# Side-chain changes in a minibinder against a Vampirovibrio DUF952 protein

The surface covered by the binder comprised a short helical stretch and neighbouring loops of a DUF952 domain-containing protein from Vampirovibrio. All structures and binding effects described here, however plausible, were computed rather than measured.

Target sequence, possibly a single domain: MSHSETIYILCAPETFRQANLQGQFTTDSLATEGFIHASPGHQLNRVANAYFPEQSELLLLSVAVEALQAELRWEPSTHGELYPHLYGPLNLEAIVQTDLFRRQAHGGFEIRIP

Starting binder, a three-helix design of 68 residues: VKEHVEFLEELVAANKALFEAAAKYGKNSPQYRKARKRVMRLRRRFKELKKNPIFRKVLAVVLRRHYQ

Predicted starting complex, target first:
């Protein structure tokens, strides 16, 4: 009956490699803001192109909400739209799929959820 | 290394204090504004420290310790 909800995290491929070595996924924002930023699927292209200007590749992590160990809160952004914030490290078993995207010739990313 | 750990412990504690101030006094309160000012100062310092690779390693250790 209930389907699993999916949220998304964009990161440099190196960030994911380090998470696998360390046994959990963490970000600078976990220290500076107290949570990891995630995104609903419809915001991914805006987020990729606004916040990753120096990346030639981005890894899309598909995260199963039901498998999360840390608390998930949906909180308003500066524009009022709700975004998922994860208040703790992302446990690796919650990552159910990864997809690699390369920056297009026109200079932007075209992110597609599965 | 010890100074980096102490800084990161202070930053984590400052974030917790900010969330507690919001819950107890509200985000329009002087207590929240004071806590936010402290967090913002520490975030500026963090931005400088993260340029150091040793600091980044200490960061991973501190985050793991706090969320065990």
């Amino acid at each position: 009956m209930s389907h699993s909800e999916t949220i998304y995290i964009l990161c440099a491929p190196e960030t994911f490699r380090q998470a696998n070595l360390q046994g959990q996924f963490t970000t600078d924002s976990l220290a500076t803001e107290g949570f990891i930023h995630a995104s609903p699927g419809h915001q991914l292209n805006r987020v990729a192109n606004a916040y990753f200007p120096e990346q030639s590749e981005l890894l899309l992590l598909s995260v199963a909400v039901e498998a999360l160990q840390a608390e998930l809160r949906w909180e308003p952004s500066t524009h009022g739209e709700l975004y998922p914030h994860l208040y703790g490290p992302l446990n690796l078993e919650a990552i159910v799929q990864t997809d690699l995207f390369r920056r297009q010739a026109h200079g932007g990313f075209e992110i597609r959820i599965p | 290394v010890k100074e980096h750990v102490e800084f990161l412990e202070e930053l984590v504690a400052a974030n917790k204090a900010l969330f507690e101030a919001a819950a107890k006094y509200g985000k329009n309160s002087p207590q929240y504004r004071k806590a936010r000012k402290r967090v913002m100062r520490l975030r500026r310092r963090f931005k400088e420290l993260k340029k150091n690779p040793i600091f980044r390693k200490v960061l991973a250790v501190v985050l793991r310790r706090h969320y065990q």

Each round made changes to the best design so far, termed the template, and was compared with it. Changes always refer to the binder.

## Round 1

R43Y and K50P altered helix 2. The starting binder could not be placed reliably on the target, so neither old residue had assignable contacts. According to the prediction, the pair made the binder worse at holding the target. Placement remained uncertain. Proline may have disrupted the helix, but no contacts were available to explain the result.

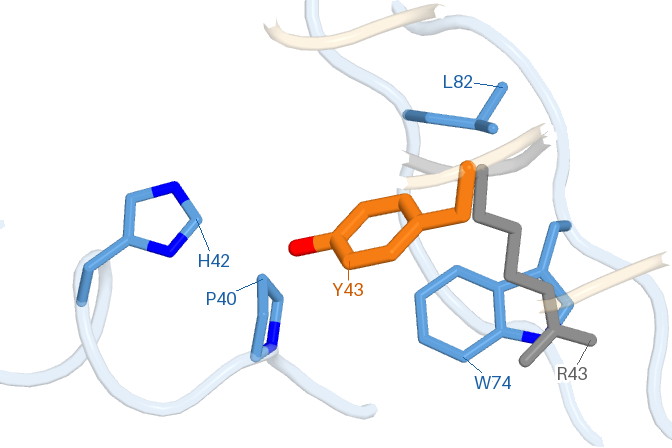
R43Y near target Pro40, His42, Trp74 and Leu82, with the old side chain gray, the new one orange and target residues blue, as in all close-ups. Each close-up shows one of several predicted models, with close polar atoms joined by dashes; the text goes by what most predictions agree on, which may be fewer bonds.

## Round 2

F19S in helix 1 and R64Q in helix 3 likewise replaced residues without known partners. Once they were made, the modelled interaction stayed about as it was, and the template was kept. Ser19 lay against target Glu71 and hydrogen-bonded to it, to no evident benefit, while Gln64 found no stable partner.

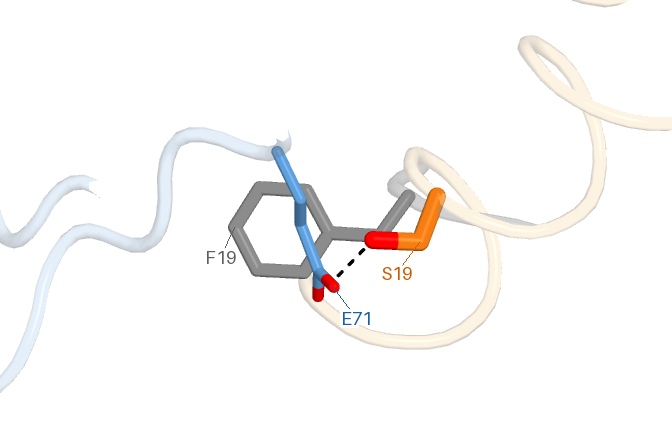
F19S with target Glu71.

## Round 3

F19R and R64K revisited the same positions in the unplaced starting binder. In a word, the predicted outcome was better, by a wide margin, and this variant became the template. Arg19 rested against target Tyr87, and Lys64 grazed target Gln24. Arginine can lay its flat, charged end against an aromatic ring, which may have helped settle the binder, although neither change was tested alone.

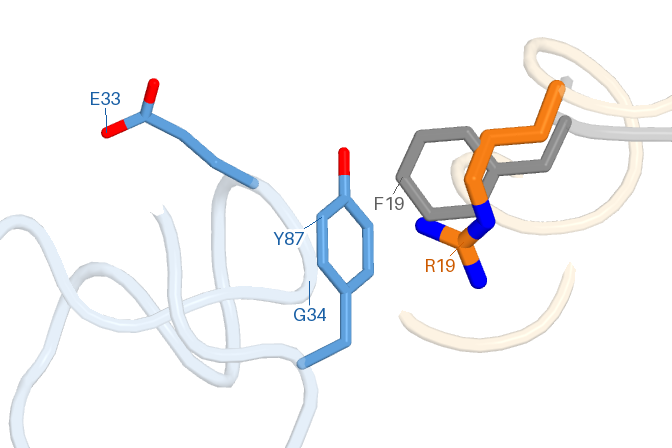
F19R with target Glu33, Gly34 and Tyr87.

## Round 4

N15K replaced a helix 1 asparagine that hydrogen-bonded to the backbone of target Ala31 and Thr32 and touched Glu33. R43T replaced an arginine that lay against Thr32 and hydrogen-bonded to its backbone. The variant was predicted to be strongly affinity-lowering.

Lys15 gained a hydrogen bond to target Thr32 and a salt bridge with Glu33, but Thr43 made no lasting contact, probably being too short. The binder shifted: its Val12 and Lys50 met target Thr32 and Asp28, respectively, while its Leu11 left Ala31 and its Arg56 lost a salt bridge with Asp28. The new contacts evidently did not compensate.

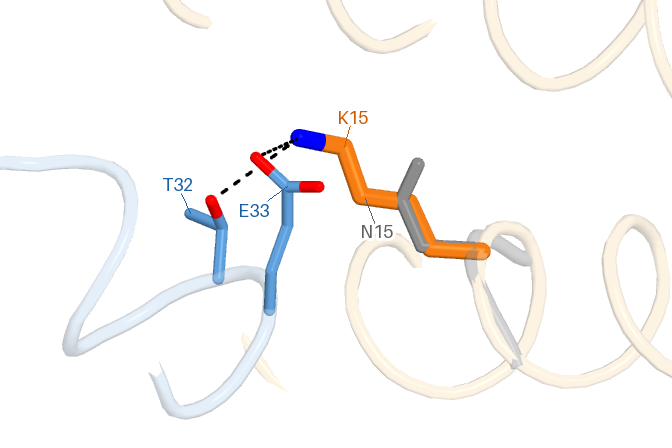
N15K with target Thr32 and Glu33.

## Round 5

R43F removed the arginine at target Thr32, and R56N removed the helix 3 arginine paired with target Asp28. Together they seemed, in the model, to diminish affinity sharply, and no reliable binding mode remained. Phenylalanine's ring cannot donate a hydrogen bond and asparagine lacks a charge, so either loss could have contributed.

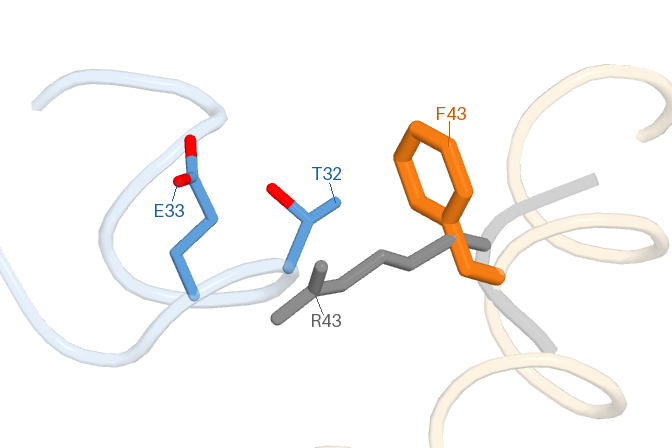
R43F with target Thr32 and Glu33.

## Round 6

L11F enlarged a helix 1 residue lying against target Ala31 and Thr32, while K64N replaced the lysine that grazed Gln24. The prediction was that the binder held the target less well. Phe11 kept the same partners, and Asn64 settled against Gln24. However, binder Arg43 no longer lay against Thr32, and Arg56 lost its salt bridge, suggesting that the bulkier ring or the new helix 3 contact disturbed the fit.

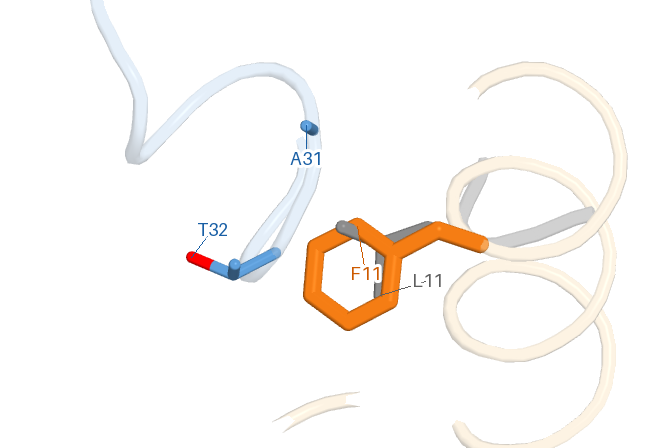
L11F with target Ala31 and Thr32.

## Round 7

L11Q changed the leucine covering target Ala31 and Thr32, and R56K changed the arginine paired with Asp28. With both in place, the computed interaction was severely undermined, and the binder's position became uncertain. Polar glutamine may have suited the target's methyl groups poorly. Lysine retained the charge, though not arginine's reach or hydrogen-bonding geometry.

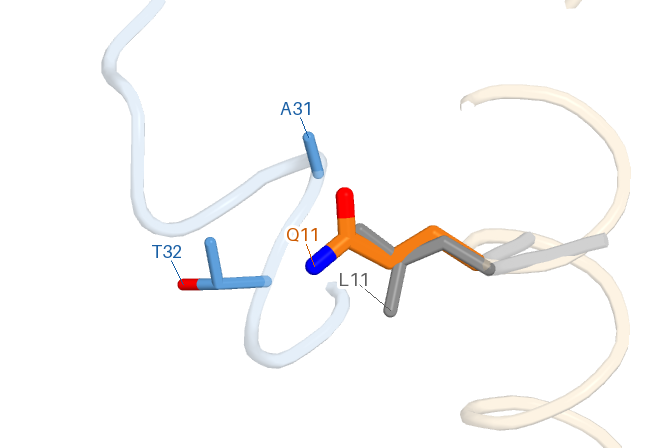
L11Q with target Ala31 and Thr32.

## Round 8

R19N replaced the arginine beside target Tyr87. Y67H replaced a helix 3 tyrosine nestled against target Leu30 and the loop residues Gly88 and Pro89. The predicted verdict was much worse, with no dependable placement. Both new side chains were smaller, so the binder may have lost its hold on this loop from both helices.

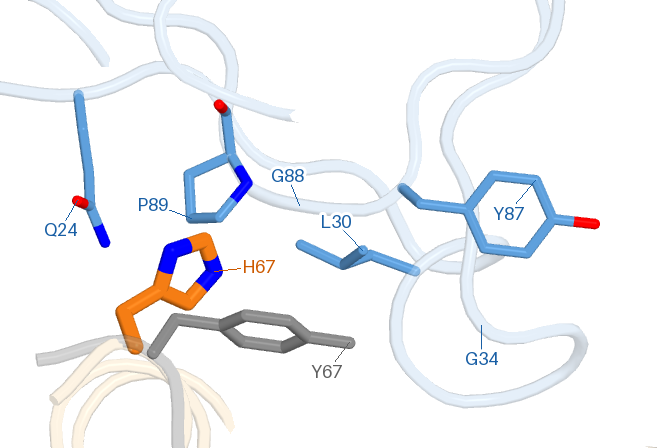
Y67H with target Gln24, Leu30, Gly34, Tyr87, Gly88 and Pro89.

## Round 9

N28G changed a binder loop residue with no stable target partner, and Q68H changed the terminal residue, which brushed target Gln24. The variant was classed by the prediction as affinity-lowering. Neither new residue engaged the target consistently, and so small a difference in contacts did not explain the decline.

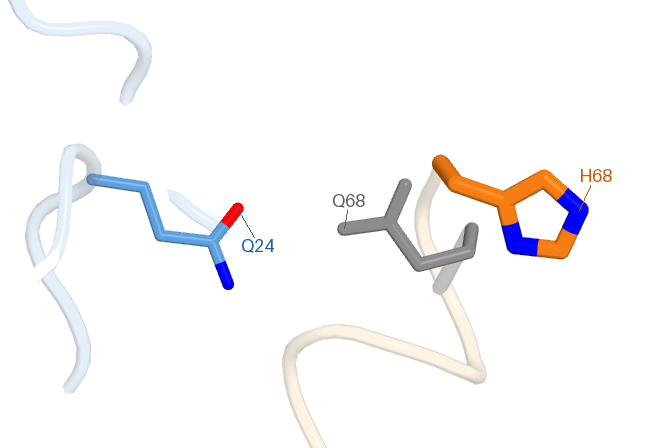
Q68H with target Gln24.

## Round 10

R43H replaced the arginine bonded to the target Thr32 backbone, and L59N replaced a helix 3 leucine at the fringe of target Asp28 and Ala31. The pair appeared to reduce predicted affinity greatly, leaving the complex ill defined. Histidine may have been too short to reach the backbone, while asparagine could have destabilized helix 3.

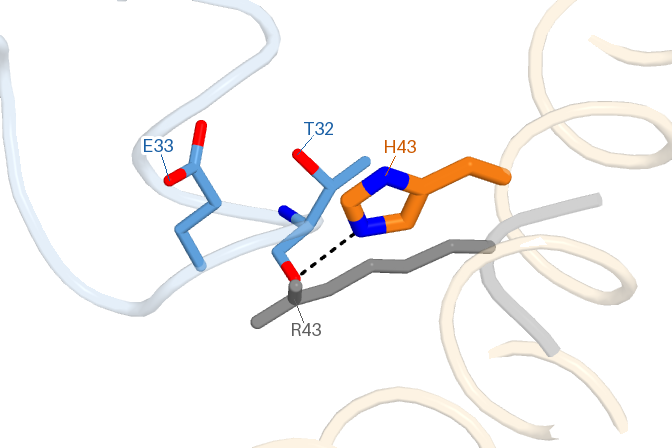
R43H with target Thr32 and Glu33.

## Round 11

L11Y added a hydroxyl-bearing ring at the contact with target Ala31 and Thr32. Y67F removed the hydroxyl from the ring beside target Leu30, Gly88 and Pro89. According to the prediction, the binder became far worse at holding the target, and it could not be positioned reliably. Crowding at position 11, the missing hydroxyl at position 67, or both could have been responsible.

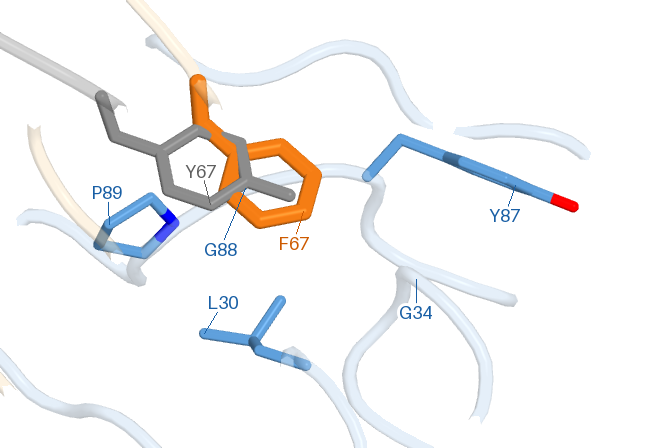
Y67F with target Leu30, Gly34, Tyr87, Gly88 and Pro89.

## Round 12

R43H and R56K, previously tried with other changes, together replaced the arginines contacting target Thr32 and Asp28. Once they were made, the modelled interaction was badly weakened and had no clear geometry. Nitrogen-bearing side chains were apparently not enough, perhaps because length and shape also mattered.

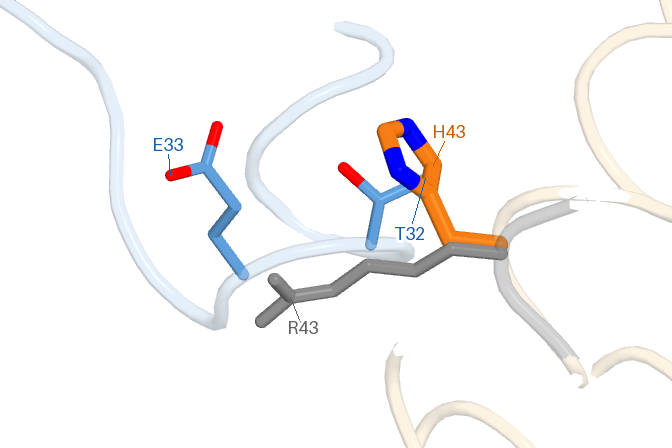
R43H with target Thr32 and Glu33.

## Round 13

R19W and R43Y substituted aromatic residues for the arginines at target Tyr87 and Thr32. In short, the predicted result was far worse, and no trustworthy arrangement emerged. Rigid, neutral rings probably could not reproduce the contacts of flexible, positive side chains near acidic target Glu33.

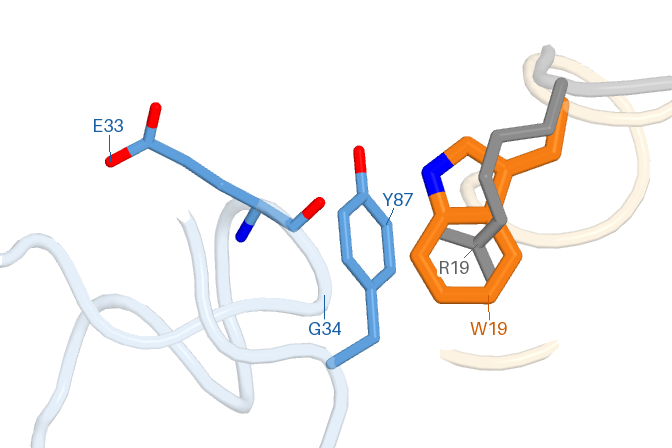
R19W with target Glu33, Gly34 and Tyr87.

## Round 14

R43A truncated the side chain bonded to target Thr32, and R56E reversed the charge facing target Asp28. This variant was predicted to be markedly affinity-lowering, and its placement was unresolved. Alanine could not supply the side-chain hydrogen bond, and glutamate would be expected to repel the aspartate.

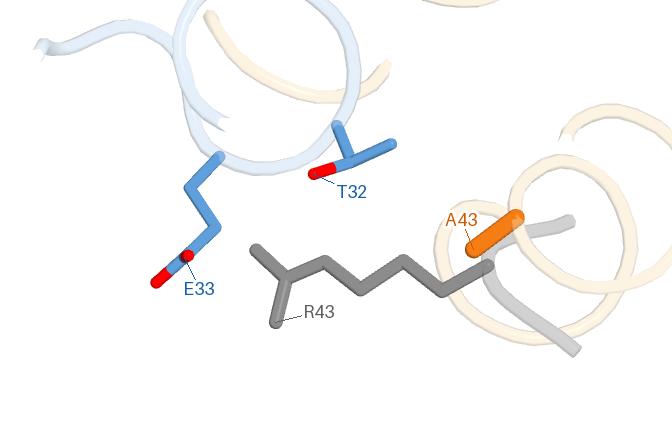
R43A with target Thr32 and Glu33.

## Round 15

L11I altered the branching of the residue against target Ala31 and Thr32. N15E replaced the asparagine that bonded to their backbone and touched Glu33. Computed affinity seemed to fall steeply, and the binder had no well-defined position. Glutamate plausibly met repulsion from Glu33 and nearby backbone carbonyls, while isoleucine may have fitted less snugly.

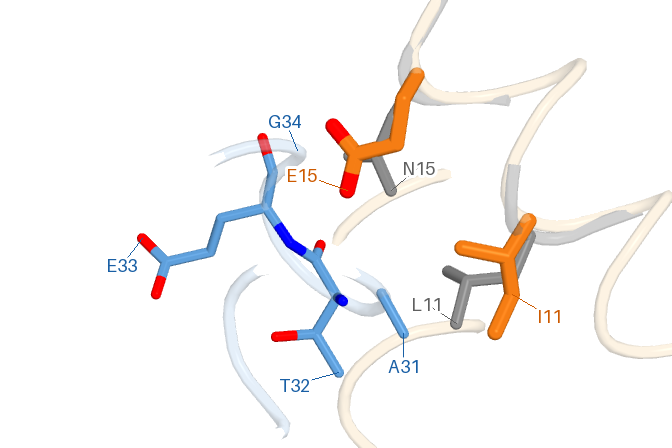
N15E and L11I with target Ala31, Thr32, Glu33 and Gly34.

## Round 16

N15A shortened the asparagine bonded to the target Ala31 and Thr32 backbone, and V62F enlarged a helix 3 valine with no stable target contact. By the prediction, the pair made the binder far better at holding the target, and both changes were kept.

Ala15 gave up the hydrogen bonds but still touched target Glu33, while Phe62 did not engage the target. Binder Val12 now met target Ala31, Arg19 reached Phe35, and Lys50 met Asp28, although Arg56 lost its salt bridge. The small, helix-favoring alanine may have let helix 1 seat more closely, and Phe62 may have stabilized the binder itself. Their contributions could not be separated.

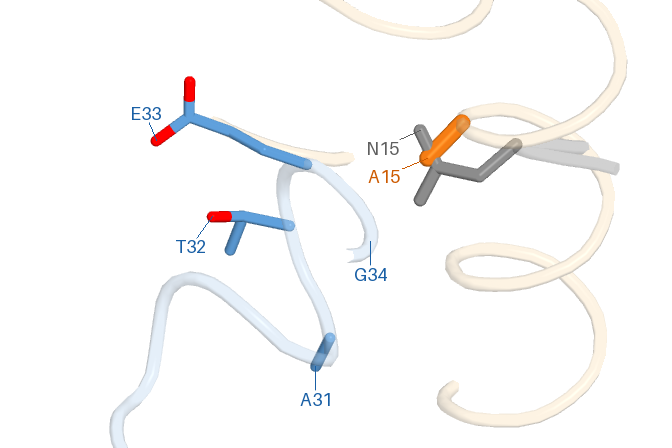
N15A with target Ala31, Thr32, Glu33 and Gly34.

## Final design and the target's preferences

The best design overall came from round 16 and carried N15A, F19R, V62F and R64K. It was predicted to bind far better than the starting design, with a confidently modelled interface.

Final binder: VKEHVEFLEELVAAAKALREAAAKYGKNSPQYRKARKRVMRLRRRFKELKKNPIFRKVLAVFLKRHYQ

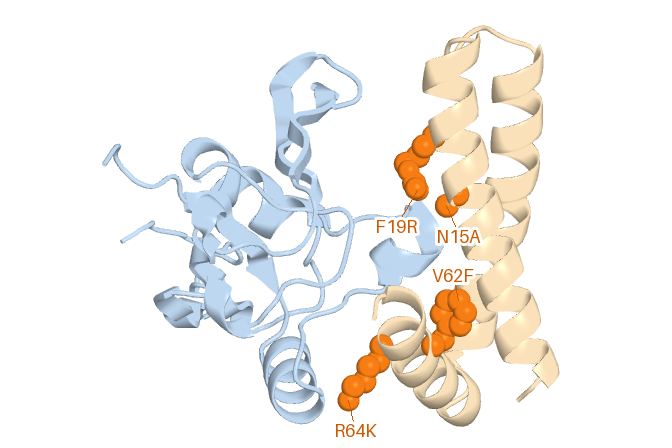
The whole final complex, with the target pale blue, the binder pale orange and side chains differing from the start as orange spheres.

The predictions favored covering the target helix from Asp28 to Glu33 with nonpolar side chains. Binder Leu11 lay against target Ala31 and Thr32, Val12 against Ala31, and Ala15 against Glu33. Binder Phe46 covered Asp28 and Thr32, and Leu63 covered Thr26, Leu30 and Ala31, although positions 12, 46 and 63 were never varied.

They also favored long hydrogen-bond donors reaching the target backbone. Binder Arg43 bonded to Thr32. Arg19 bonded to Glu33 while resting against Phe35 and Tyr87, and Tyr67 bonded to Leu30 while resting against Gly88 and Pro89. Target Asp28 appeared to suit a positive partner, ultimately binder Lys50, so the Arg56 salt bridge itself was dispensable.

Because changes came in pairs, each warning remains an inference. The predictions argued against replacing Leu11, Arg19, Arg43 or Tyr67, even with similar residues, and against acidic side chains facing target Asp28 or Glu33. At binder position 15, they favored a small, neutral residue over a long, charged one, even one able to form a salt bridge.